The target is an Activator of Hsp90 ATPase homologue 1/2-like C-terminal domain-containing protein from Chloroflexota, and the sequence shown may be a single domain of it. The site spans helices, strands and loops and is rich in tryptophan and histidine.

Target sequence: MEAEFPFISPLITFRYWTQPALLQQWWPEQAEIQPRTGGSYHLSWPQMGWHLRGQYLIFEPPTRLAFSWRWDHDPAEEATREVRLTFEPLASLGTRLLLTHGSYQDTPPDQQIRLEHHLAGWNHFLSRLEDVLHSP

The starting binder is a 118-residue nanobody (VHH): QVKLEESGGGLVQAGGSLRLSCAASGRSFSTLHFGWFRQTPGKERELVAAIWGSGGYTHYADSVKGRFTISRDNAKSTVYLQMNSLKPEDTAVYYCAAFGQMGFVLYWGPGTQVTVSS

The predicted pose of the binder on its target:
């Protein structure tokens, strides 16, 4: 999937994914980040008991970010997934964000996770990111 | 794509028990996470209990631990809240909620009233 932020630089956009205080404006309630390749991250919603954890596979500001993806409540057999981001400059001095999340098997349960959970969630939260970045 | 319908609310005396049911219709039941929220007039909805995945992981608000139990029956596409040792403070509208894996509520039920008399 992709999003565009016409007047927000790749570096500023990258910071909204990688600095806890900025990330907390649009996605998790709390974030702890070791901002480097091989560093760990922990996003949490303490009121709900939700914990998302992973490691940065790529940490290359301002252009590329990749991280692994696992919830604390995921069963042991759940596939480990990855999120990959590319922050491309636009002629407007803005950013084109490319996001891939996967992989998913061609099975009904996995396709429901892809479409109803992850795609729907990214549409929701990327809209919030756009609002935060362009807040009047 | 998912419709939630609560049942089992009503009036009960303090110390009594109720069992709430939440019937989910749609194709996503086994991949969804569920919770029960409650709301009193003038306050925000608060989480009571949550059940993650196919029934492995549960979470409870401190105020209900040891008294309430959340469970799910995947074959019946139903989530339950067993409420024991009820107190007047448990009086509220109880809402069933379904969550996606991205940390927000996808679907809400219309709610069912629970009233605990002293």
């Amino acid at each position: 999937m992709e999003a565009e932020f016409p007047f927000i630089s790749p570096l500023i956009t990258f910071r909204y994914w990688t600095q806890p205080a900025l990330l907390q404006q649009w996605w998790p309630e709390q974030a702890e980040i070791q901002p480097r390749t091989g560093g760990s991250y922990h996003l949490s919603w303490p009121q709900m008991g939700w914990h998302l954890r992973g490691q940065y596979l790529i940490f290359e500001p301002p252009t590329r970010l990749a991280f692994s993806w696992r919830w604390d409540h995921d069963p042991a057999e759940e596939a480990t997934r990855e999120v990959r981001l590319t922050f491309e400059p636009l002629a407007s001095l803005g950013t084109r964000l490319l996001l891939t999340h996967g992989s998913y098997q061609d099975t009904p349960p996995d396709q429901q996770i892809r479409l109803e959970h992850h795609l729907a969630g990214w549409n929701h939260f990327l809209s919030r990111l756009e609002d935060v970045l362009h807040s009047p | 794509q998912v419709k939630l319908e609560e049942s089992g609310g009503g009036l009960v005396q303090a110390g009594g028990s109720l069992r709430l049911s939440c019937a989910a219709s749609g194709r996503s039941f086994s991949t969804l996470h569920f919770g029960w929220f409650r709301q009193t007039p003038g306050k925000e909805r608060e989480l009571v209990a949550a059940i993650w995945g196919s029934g492995g992981y549960t979470h409870y608000a401190d105020s209900v631990k040891g008294r309430f139990t959340i469970s799910r029956d995947n074959a019946k596409s139903t989530v339950y809240l067993q409420m024991n040792s009820l107190k007047p403070e448990d009086t509220a509208v109880y809402y069933c909620a379904a969550f996606g894996q991205m940390g927000f509520v996808l679907y809400w039920g219309p709610g069912t009233q629970v009233t605990v008399s002293s």

Numbering runs sequentially along each chain rather than following an antibody scheme, and CDR1, CDR2 and CDR3 are the nanobody's variable loops. Every structure, gain, loss and neutral effect here is a computational estimate, not a measurement. Each candidate is made from, and compared with, the parent sequence, meaning the best design so far. All replacements are in the binder.

## Candidate 1

Should a candidate carrying Trp52Phe, Gly100Lys and Gln101Lys be expected to bind worse than the parent sequence?

Prediction: Yes, far worse, and it is dropped.

In the parent, Trp52 in CDR2 rests against target Trp50 and His73, and Gly100 in CDR3 grazes target His117. Binder Gln101 hydrogen-bonds to target His118 and, through its backbone, to Trp71 and His117. The candidate cannot be placed reliably, so its contacts are unknown. Two long, positive side chains may crowd this part of CDR3, but no single replacement can be blamed.

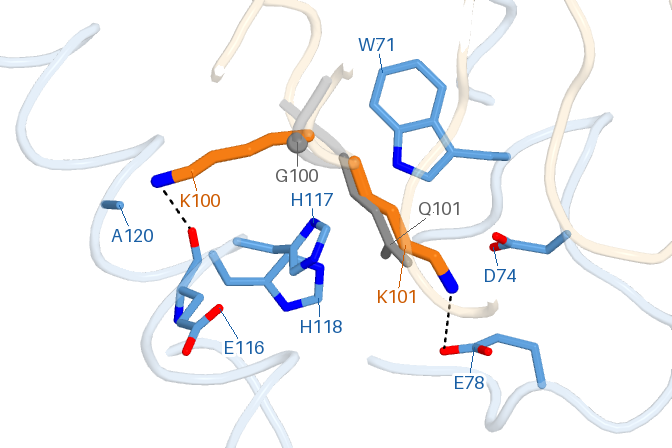
Gln101Lys and Gly100Lys near target Trp71, Glu116, His117 and His118, with old side chains gray, new ones orange and target residues blue. Dashes in these pictures mark polar contacts in a single prediction; some don't hold up in repeat predictions, and the text doesn't count them.

## Candidate 2

How does Arg27Lys change the computed affinity for the target?

Prediction: It probably leaves it unchanged, so the parent stays.

Arg27 in CDR1 uses its backbone to hydrogen-bond to target Gln112. Lysine keeps the positive charge and instead forms a salt bridge with target Glu116, apparently an even trade.

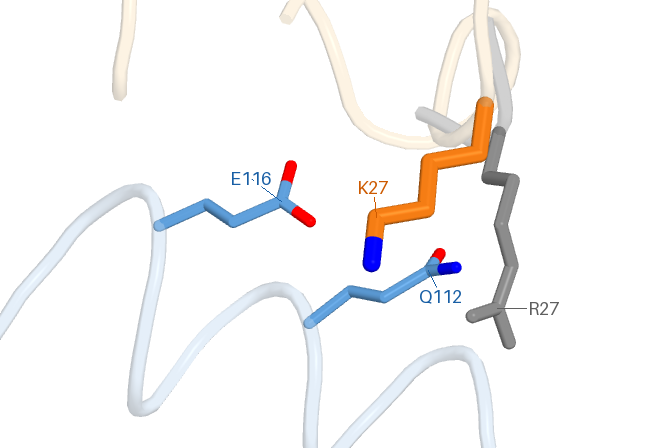
Arg27Lys with target Gln112 and Glu116.

## Candidate 3

Does Gln101Ile improve complementarity at the modelled interface?

Prediction: No, binding worsens, and the replacement is set aside.

The binder's glutamine lies against target His117 and hydrogen-bonds to His118. Isoleucine is branched and has no polar side-chain group, so it may be a poor partner for these histidines. No dependable pose is available to check this.

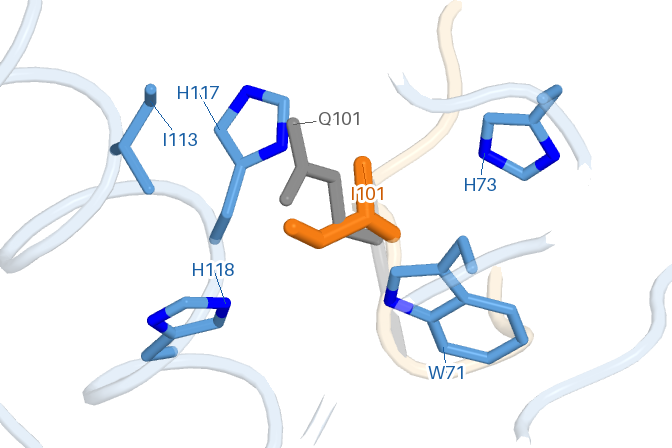
Gln101Ile beside target Trp71, His117 and His118.

## Candidate 4

In which direction does His59Tyr push predicted binding?

Prediction: Downward, so the binder keeps His59.

This CDR2 histidine sits against target Met48 and Gly49. The longer tyrosine may not fit so near the target's backbone, although the candidate's placement is too uncertain to show a clash.

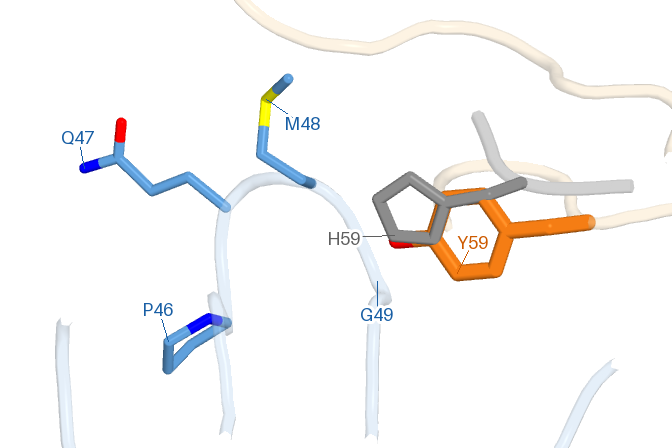
His59Tyr with target Pro46, Gln47, Met48 and Gly49.

## Candidate 5

Do Ser28Trp, Met102Gln and Leu106Lys together strengthen modelled binding?

Prediction: No, binding gets weaker, and none is carried forward.

Met102 in CDR3 is surrounded by target Trp27, Trp69, His118, Gly121, Trp122 and Phe125. Ser28 in CDR1 hydrogen-bonds to target Glu116, which binder Leu106 only brushes. Putting a polar amide into methionine's aromatic pocket is plausibly costly, but with three replacements and no trustworthy pose, the cause remains open.

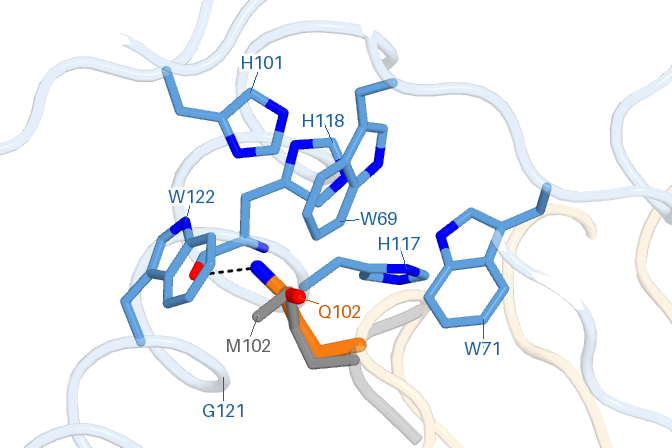
Met102Gln among target Trp69, His118, Gly121 and Trp122.

## Candidate 6

Should the Gln101Ser candidate be expected to bind worse than the parent sequence?

Prediction: No, it should bind better, and it becomes the parent.

Serine keeps the backbone hydrogen bond to target Trp71 and now nestles against that residue. Glutamine's contacts with target His117 and His118 drop out of this model, as does the contact of binder Thr31 with target Ile113. A gain despite these losses suggests that a small polar side chain lets CDR3 settle more comfortably.

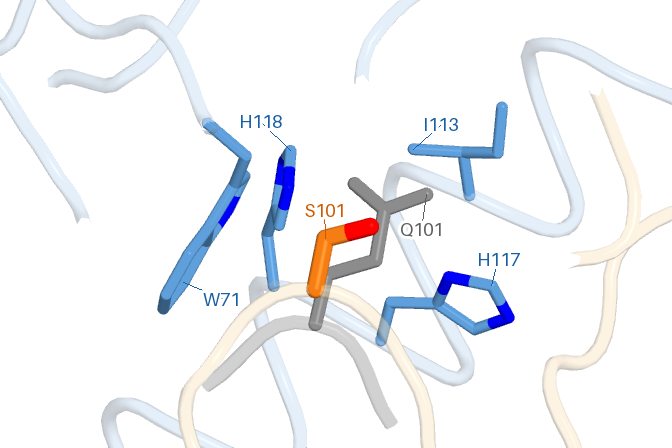
Gln101Ser with target Trp71, Ile113, His117 and His118.

## Candidate 7

How does Gly100His change predicted affinity?

Prediction: It probably lowers it, so glycine stays.

Binder Gly100 hardly reaches target His117. Histidine presses against target Glu116 and His117 and hydrogen-bonds to the Glu116 backbone. These added contacts do not explain the loss. Perhaps CDR3 needs the small size or backbone freedom of glycine here.

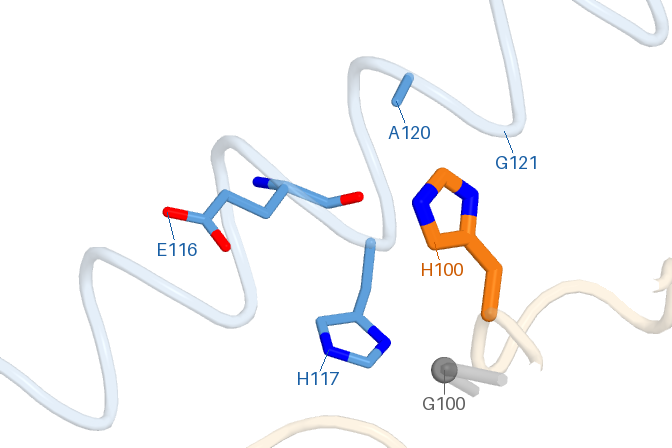
Gly100His beside target Glu116, His117, Ala120 and Gly121.

## Candidate 8

Does Phe99Ile improve the modelled fit to the target?

Prediction: No, binding is about the same, and the parent is retained.

Both side chains at this CDR3 position lean on target Trp50, which suggests that a hydrophobic group serves without being aromatic. Elsewhere, binder Arg27 gains a salt bridge to target Glu116, while binder Leu32 loses its packing against target His117.

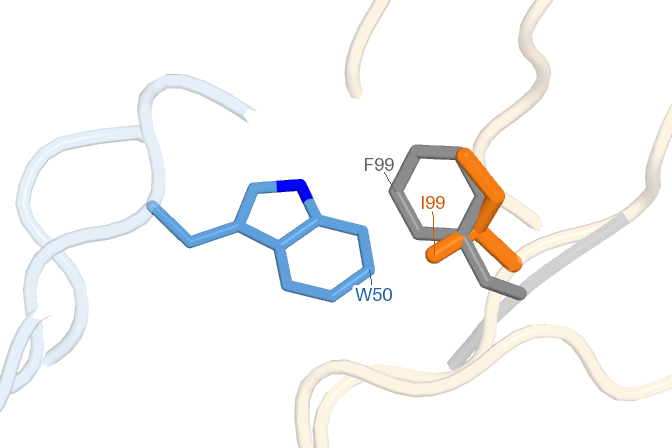
Phe99Ile with target Trp50.

## Candidate 9

Which way does Thr31Gly move computed binding?

Prediction: Downward, and threonine is kept.

Thr31 in CDR1 rests on target Pro109, whereas glycine only skims target Gln112 and His117. Removing the side chain probably costs packing and may loosen the loop. A new hydrogen bond from binder Ser101 to target His118 apparently does not compensate.

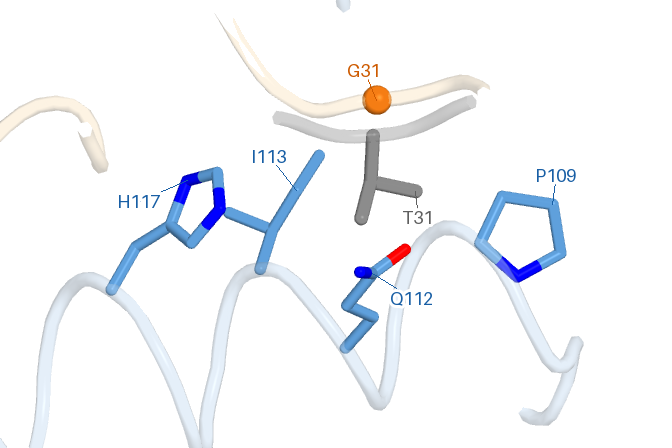
Thr31Gly near target Pro109, Gln112, Ile113 and His117.

## Candidate 10

Does Tyr107Ile strengthen predicted binding?

Prediction: No, binding stays about the same, and the parent stands.

Tyr107 in CDR3 has only a glancing contact with target Glu116, and isoleucine has no lasting contact at all, so there seems little to lose in this parent. Binder Met102 picks up a backbone hydrogen bond to target Trp27 without evident benefit.

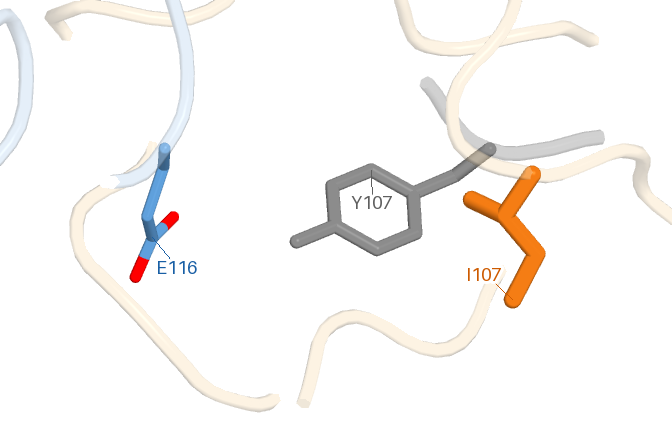
Tyr107Ile with target Glu116.

## Candidate 11

Is the Gly103Pro candidate expected to bind worse than the parent sequence?

Prediction: No, it should bind far better, and it is the new parent.

Gly103 in CDR3 faces target Trp45, Trp50, Trp71 and Phe125 but scarcely meets them. Proline's ring fits against these aromatic residues. It probably fills a hydrophobic hollow, and its restricted backbone may also hold the loop in a suitable shape.

Other contacts shift as well. Binder Arg27 gains a salt bridge to target Glu116, and binder Trp52 gains contact with target Gly49 and a hydrogen bond to His73. Binder Phe37 and Ser101 lose their packing against target Met48 and Trp71, respectively.

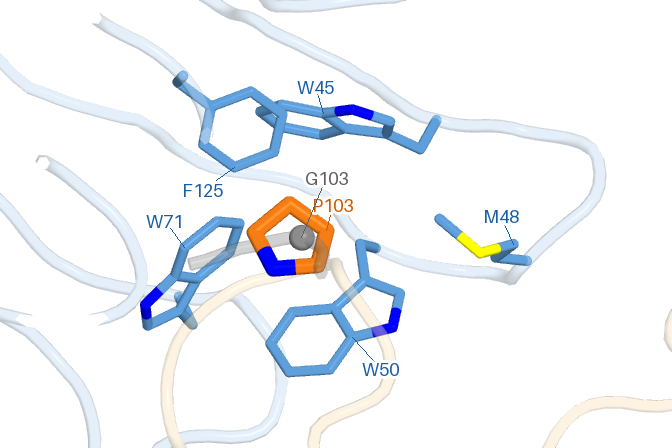
Gly103Pro among target Trp45, Trp50, Trp71 and Phe125.

## Candidate 12

How do Leu32Tyr, Trp52Phe and Ser54Gly together change computed affinity?

Prediction: They probably raise it, and all three enter the parent sequence.

Leu32 in CDR1 only brushes target His117. Tyrosine lies against target Glu116 and His117 and hydrogen-bonds to Gln112 and Glu116, so a ring tipped with a hydroxyl seems to suit this polar helical surface. In CDR2, Phe52 keeps tryptophan's packing against target Trp50 and His73 but gives up the Gly49 contact and the His73 hydrogen bond. Binder position 54 makes no consistent contact before or after.

Binder His33 gains packing with target Trp50 and a hydrogen bond to His73. Target Glu116 gains a hydrogen bond from binder Tyr107 and loses its salt bridge with binder Arg27. The contacts point toward the new tyrosine, but no candidate isolates its contribution.

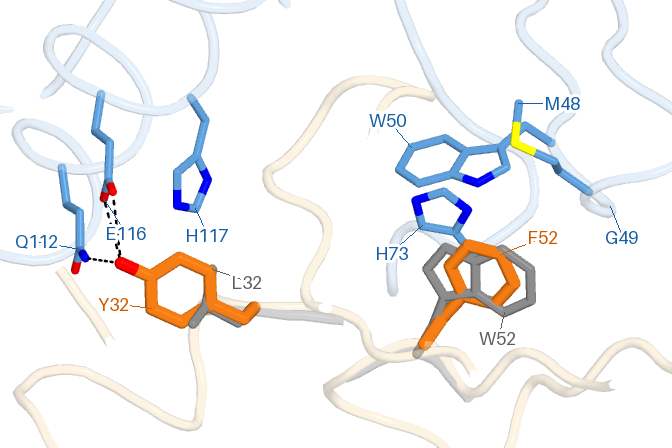
Trp52Phe and Leu32Tyr with target Trp50, His73, Gln112, Glu116 and His117.

## Candidate 13

Does Ser101Asp improve complementarity in the model?

Prediction: No, binding is essentially unchanged, and serine stays.

In this parent, binder Ser101 makes backbone hydrogen bonds to target Trp71 and His117, and its side chain touches and hydrogen-bonds to His117. Aspartate keeps the backbone bonds and directs its side chain to target Trp71 and His118. These new hydrogen bonds may be offset by the nearby negative charge of target Asp74 and by lost packing between binder Met102 and target Phe125.

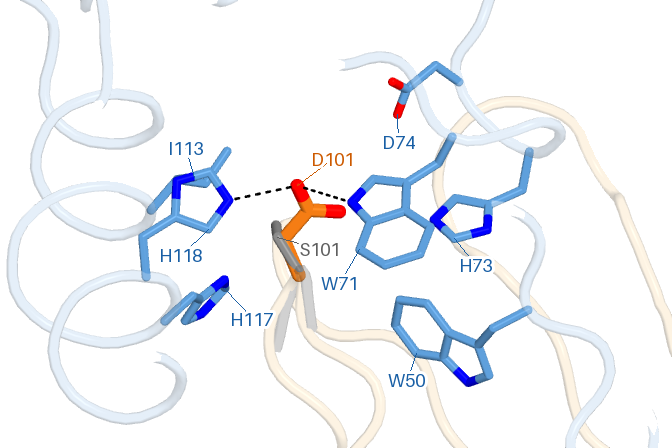
Ser101Asp near target Trp71, Asp74, His117 and His118.

## Candidate 14

In which direction does Phe52Tyr push predicted binding?

Prediction: Neither way to speak of, so the parent is unchanged.

Either ring rests on target Trp50 and His73. The added hydroxyl allows hydrogen bonds to target Trp50 and the Met48 backbone, while binder His33 loses its bond to target His73. These changes may roughly cancel.

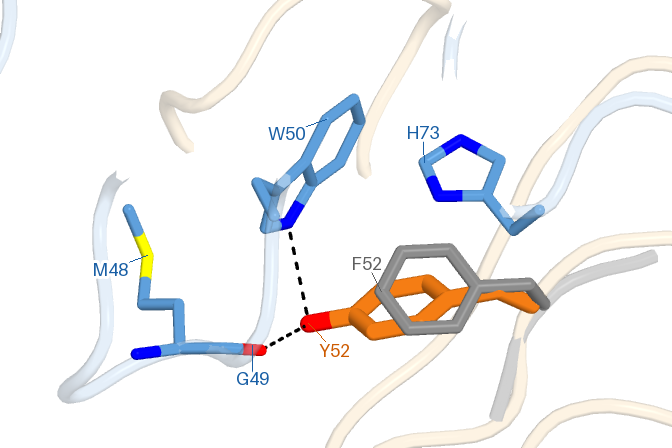
Phe52Tyr with target Met48, Gly49, Trp50 and His73.

## Candidate 15

Does Ser101Ile strengthen computed binding?

Prediction: No, binding gets weaker, and the candidate is dropped.

Isoleucine keeps the backbone bond to target Trp71 and touches Ile113 and His118, but forfeits serine's bonds to His117. Binder Leu106 gains contact with target His117. However, binder Thr31 loses its hydrogen bond to target Gln112, and binder Met102 and Pro103 lose packing against target His118 and Phe125, respectively. Isoleucine has now fared worse than both glutamine and serine here, suggesting that branched, nonpolar bulk unsettles the loop.

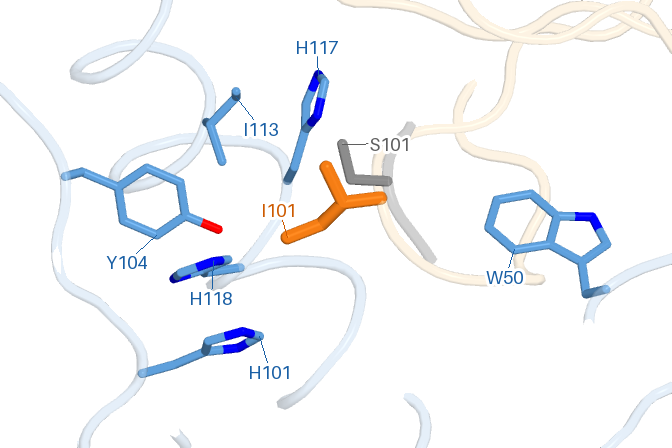
Ser101Ile beside target Ile113, His117 and His118.

## Candidate 16

Should the Pro103Asp candidate be expected to bind worse than the parent sequence?

Prediction: Yes, far worse, so proline stays.

Aspartate hydrogen-bonds to target Trp45 and Trp50 and lies against them and Met48, but lacks proline's contacts with Trp71 and Phe125. Burying a charge among aromatic rings probably costs more than the bonds repay, and proline's rigidity is gone too. Elsewhere, binder Phe37 and Ser101 gain contact with target Met48 and His118, respectively, and binder Tyr57 leaves target Asp72.

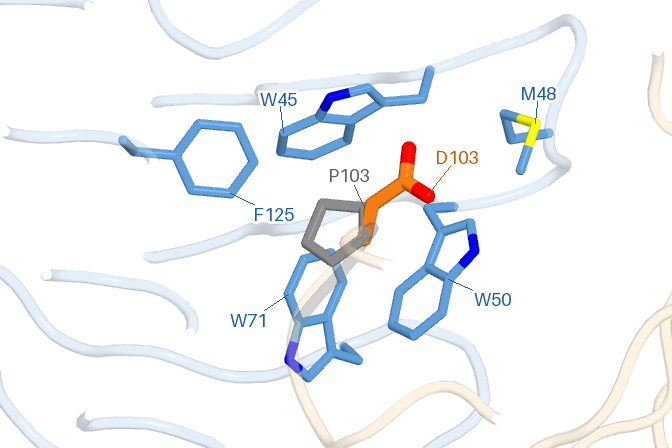
Pro103Asp among target Trp45, Met48, Trp50, Trp71 and Phe125.

## Candidate 17

How does Tyr57Asn change modelled affinity?

Prediction: It probably leaves it unchanged, and the parent is kept.

Tyr57 in CDR2 lies on target Asp72 and His73, which the shorter asparagine hardly reaches. Packing against this target loop from here appears to contribute little.

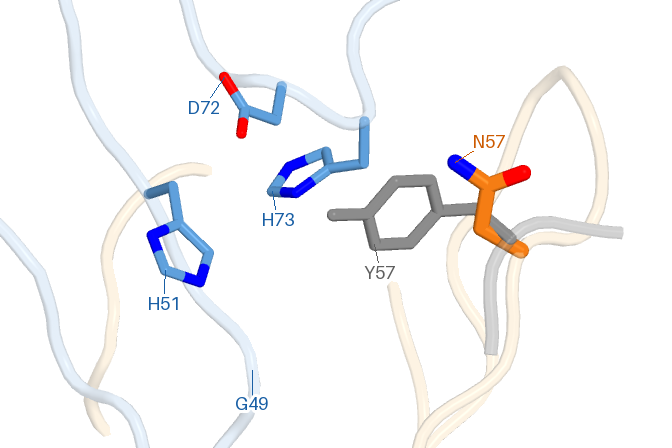
Tyr57Asn near target Asp72 and His73.

## Candidate 18

Does Tyr57His improve complementarity at the predicted interface?

Prediction: No, binding is about the same, and tyrosine remains.

The smaller ring keeps contact with target His73 but not Asp72. Together with the asparagine result, this suggests a tolerant position.

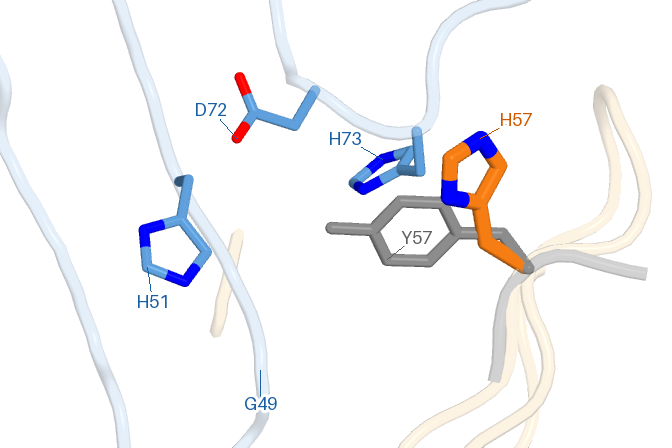
Tyr57His with target Gly49, His51, Asp72 and His73.

## The resulting design

The best design overall is candidate 12, which carries Leu32Tyr, Trp52Phe, Ser54Gly, Gln101Ser and Gly103Pro. It is predicted to bind far better than the starting nanobody, and its interface is modelled with confidence.

Final sequence: QVKLEESGGGLVQAGGSLRLSCAASGRSFSTYHFGWFRQTPGKERELVAAIFGGGGYTHYADSVKGRFTISRDNAKSTVYLQMNSLKPEDTAVYYCAAFGSMPFVLYWGPGTQVTVSS

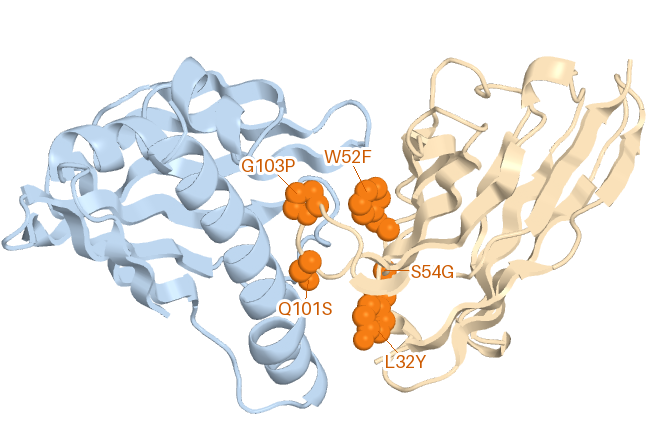
The final complex, with the target pale blue, the binder pale orange and side chains that differ from the start as orange spheres.

## What this target wants

The predictions favor a CDR3 that fills the target's aromatic site with nonpolar side chains. Binder Pro103, against target Trp45, Trp50, Trp71 and Phe125, has the clearest support. Binder Met102 reaches target Trp69, Trp122 and Phe125, and binder Phe104 covers target His124 and Phe125, although neither is tested alone. Just before these, the predictions favor glycine at binder position 100 and a small polar residue, serine or aspartate, at 101.

In CDR1, the favored design keeps Thr31 against target Pro109 and uses Tyr32, introduced with two other replacements, to hydrogen-bond to target Gln112 and Glu116. In CDR2, phenylalanine and tyrosine serve equally at 52, and histidine is preferred to tyrosine at 59. Binder positions 27, 57, 99 and 107 tolerate the replacements tried.

The predictions argue against aspartate at binder position 103, isoleucine at 101, histidine at 100 and glycine at 31. Lysines at 100 and 101 and glutamine at 102 are suspect, though seen only in combinations. Extra hydrogen bonds alone do not reliably improve predicted binding, and a side chain's size and polarity appear to matter more.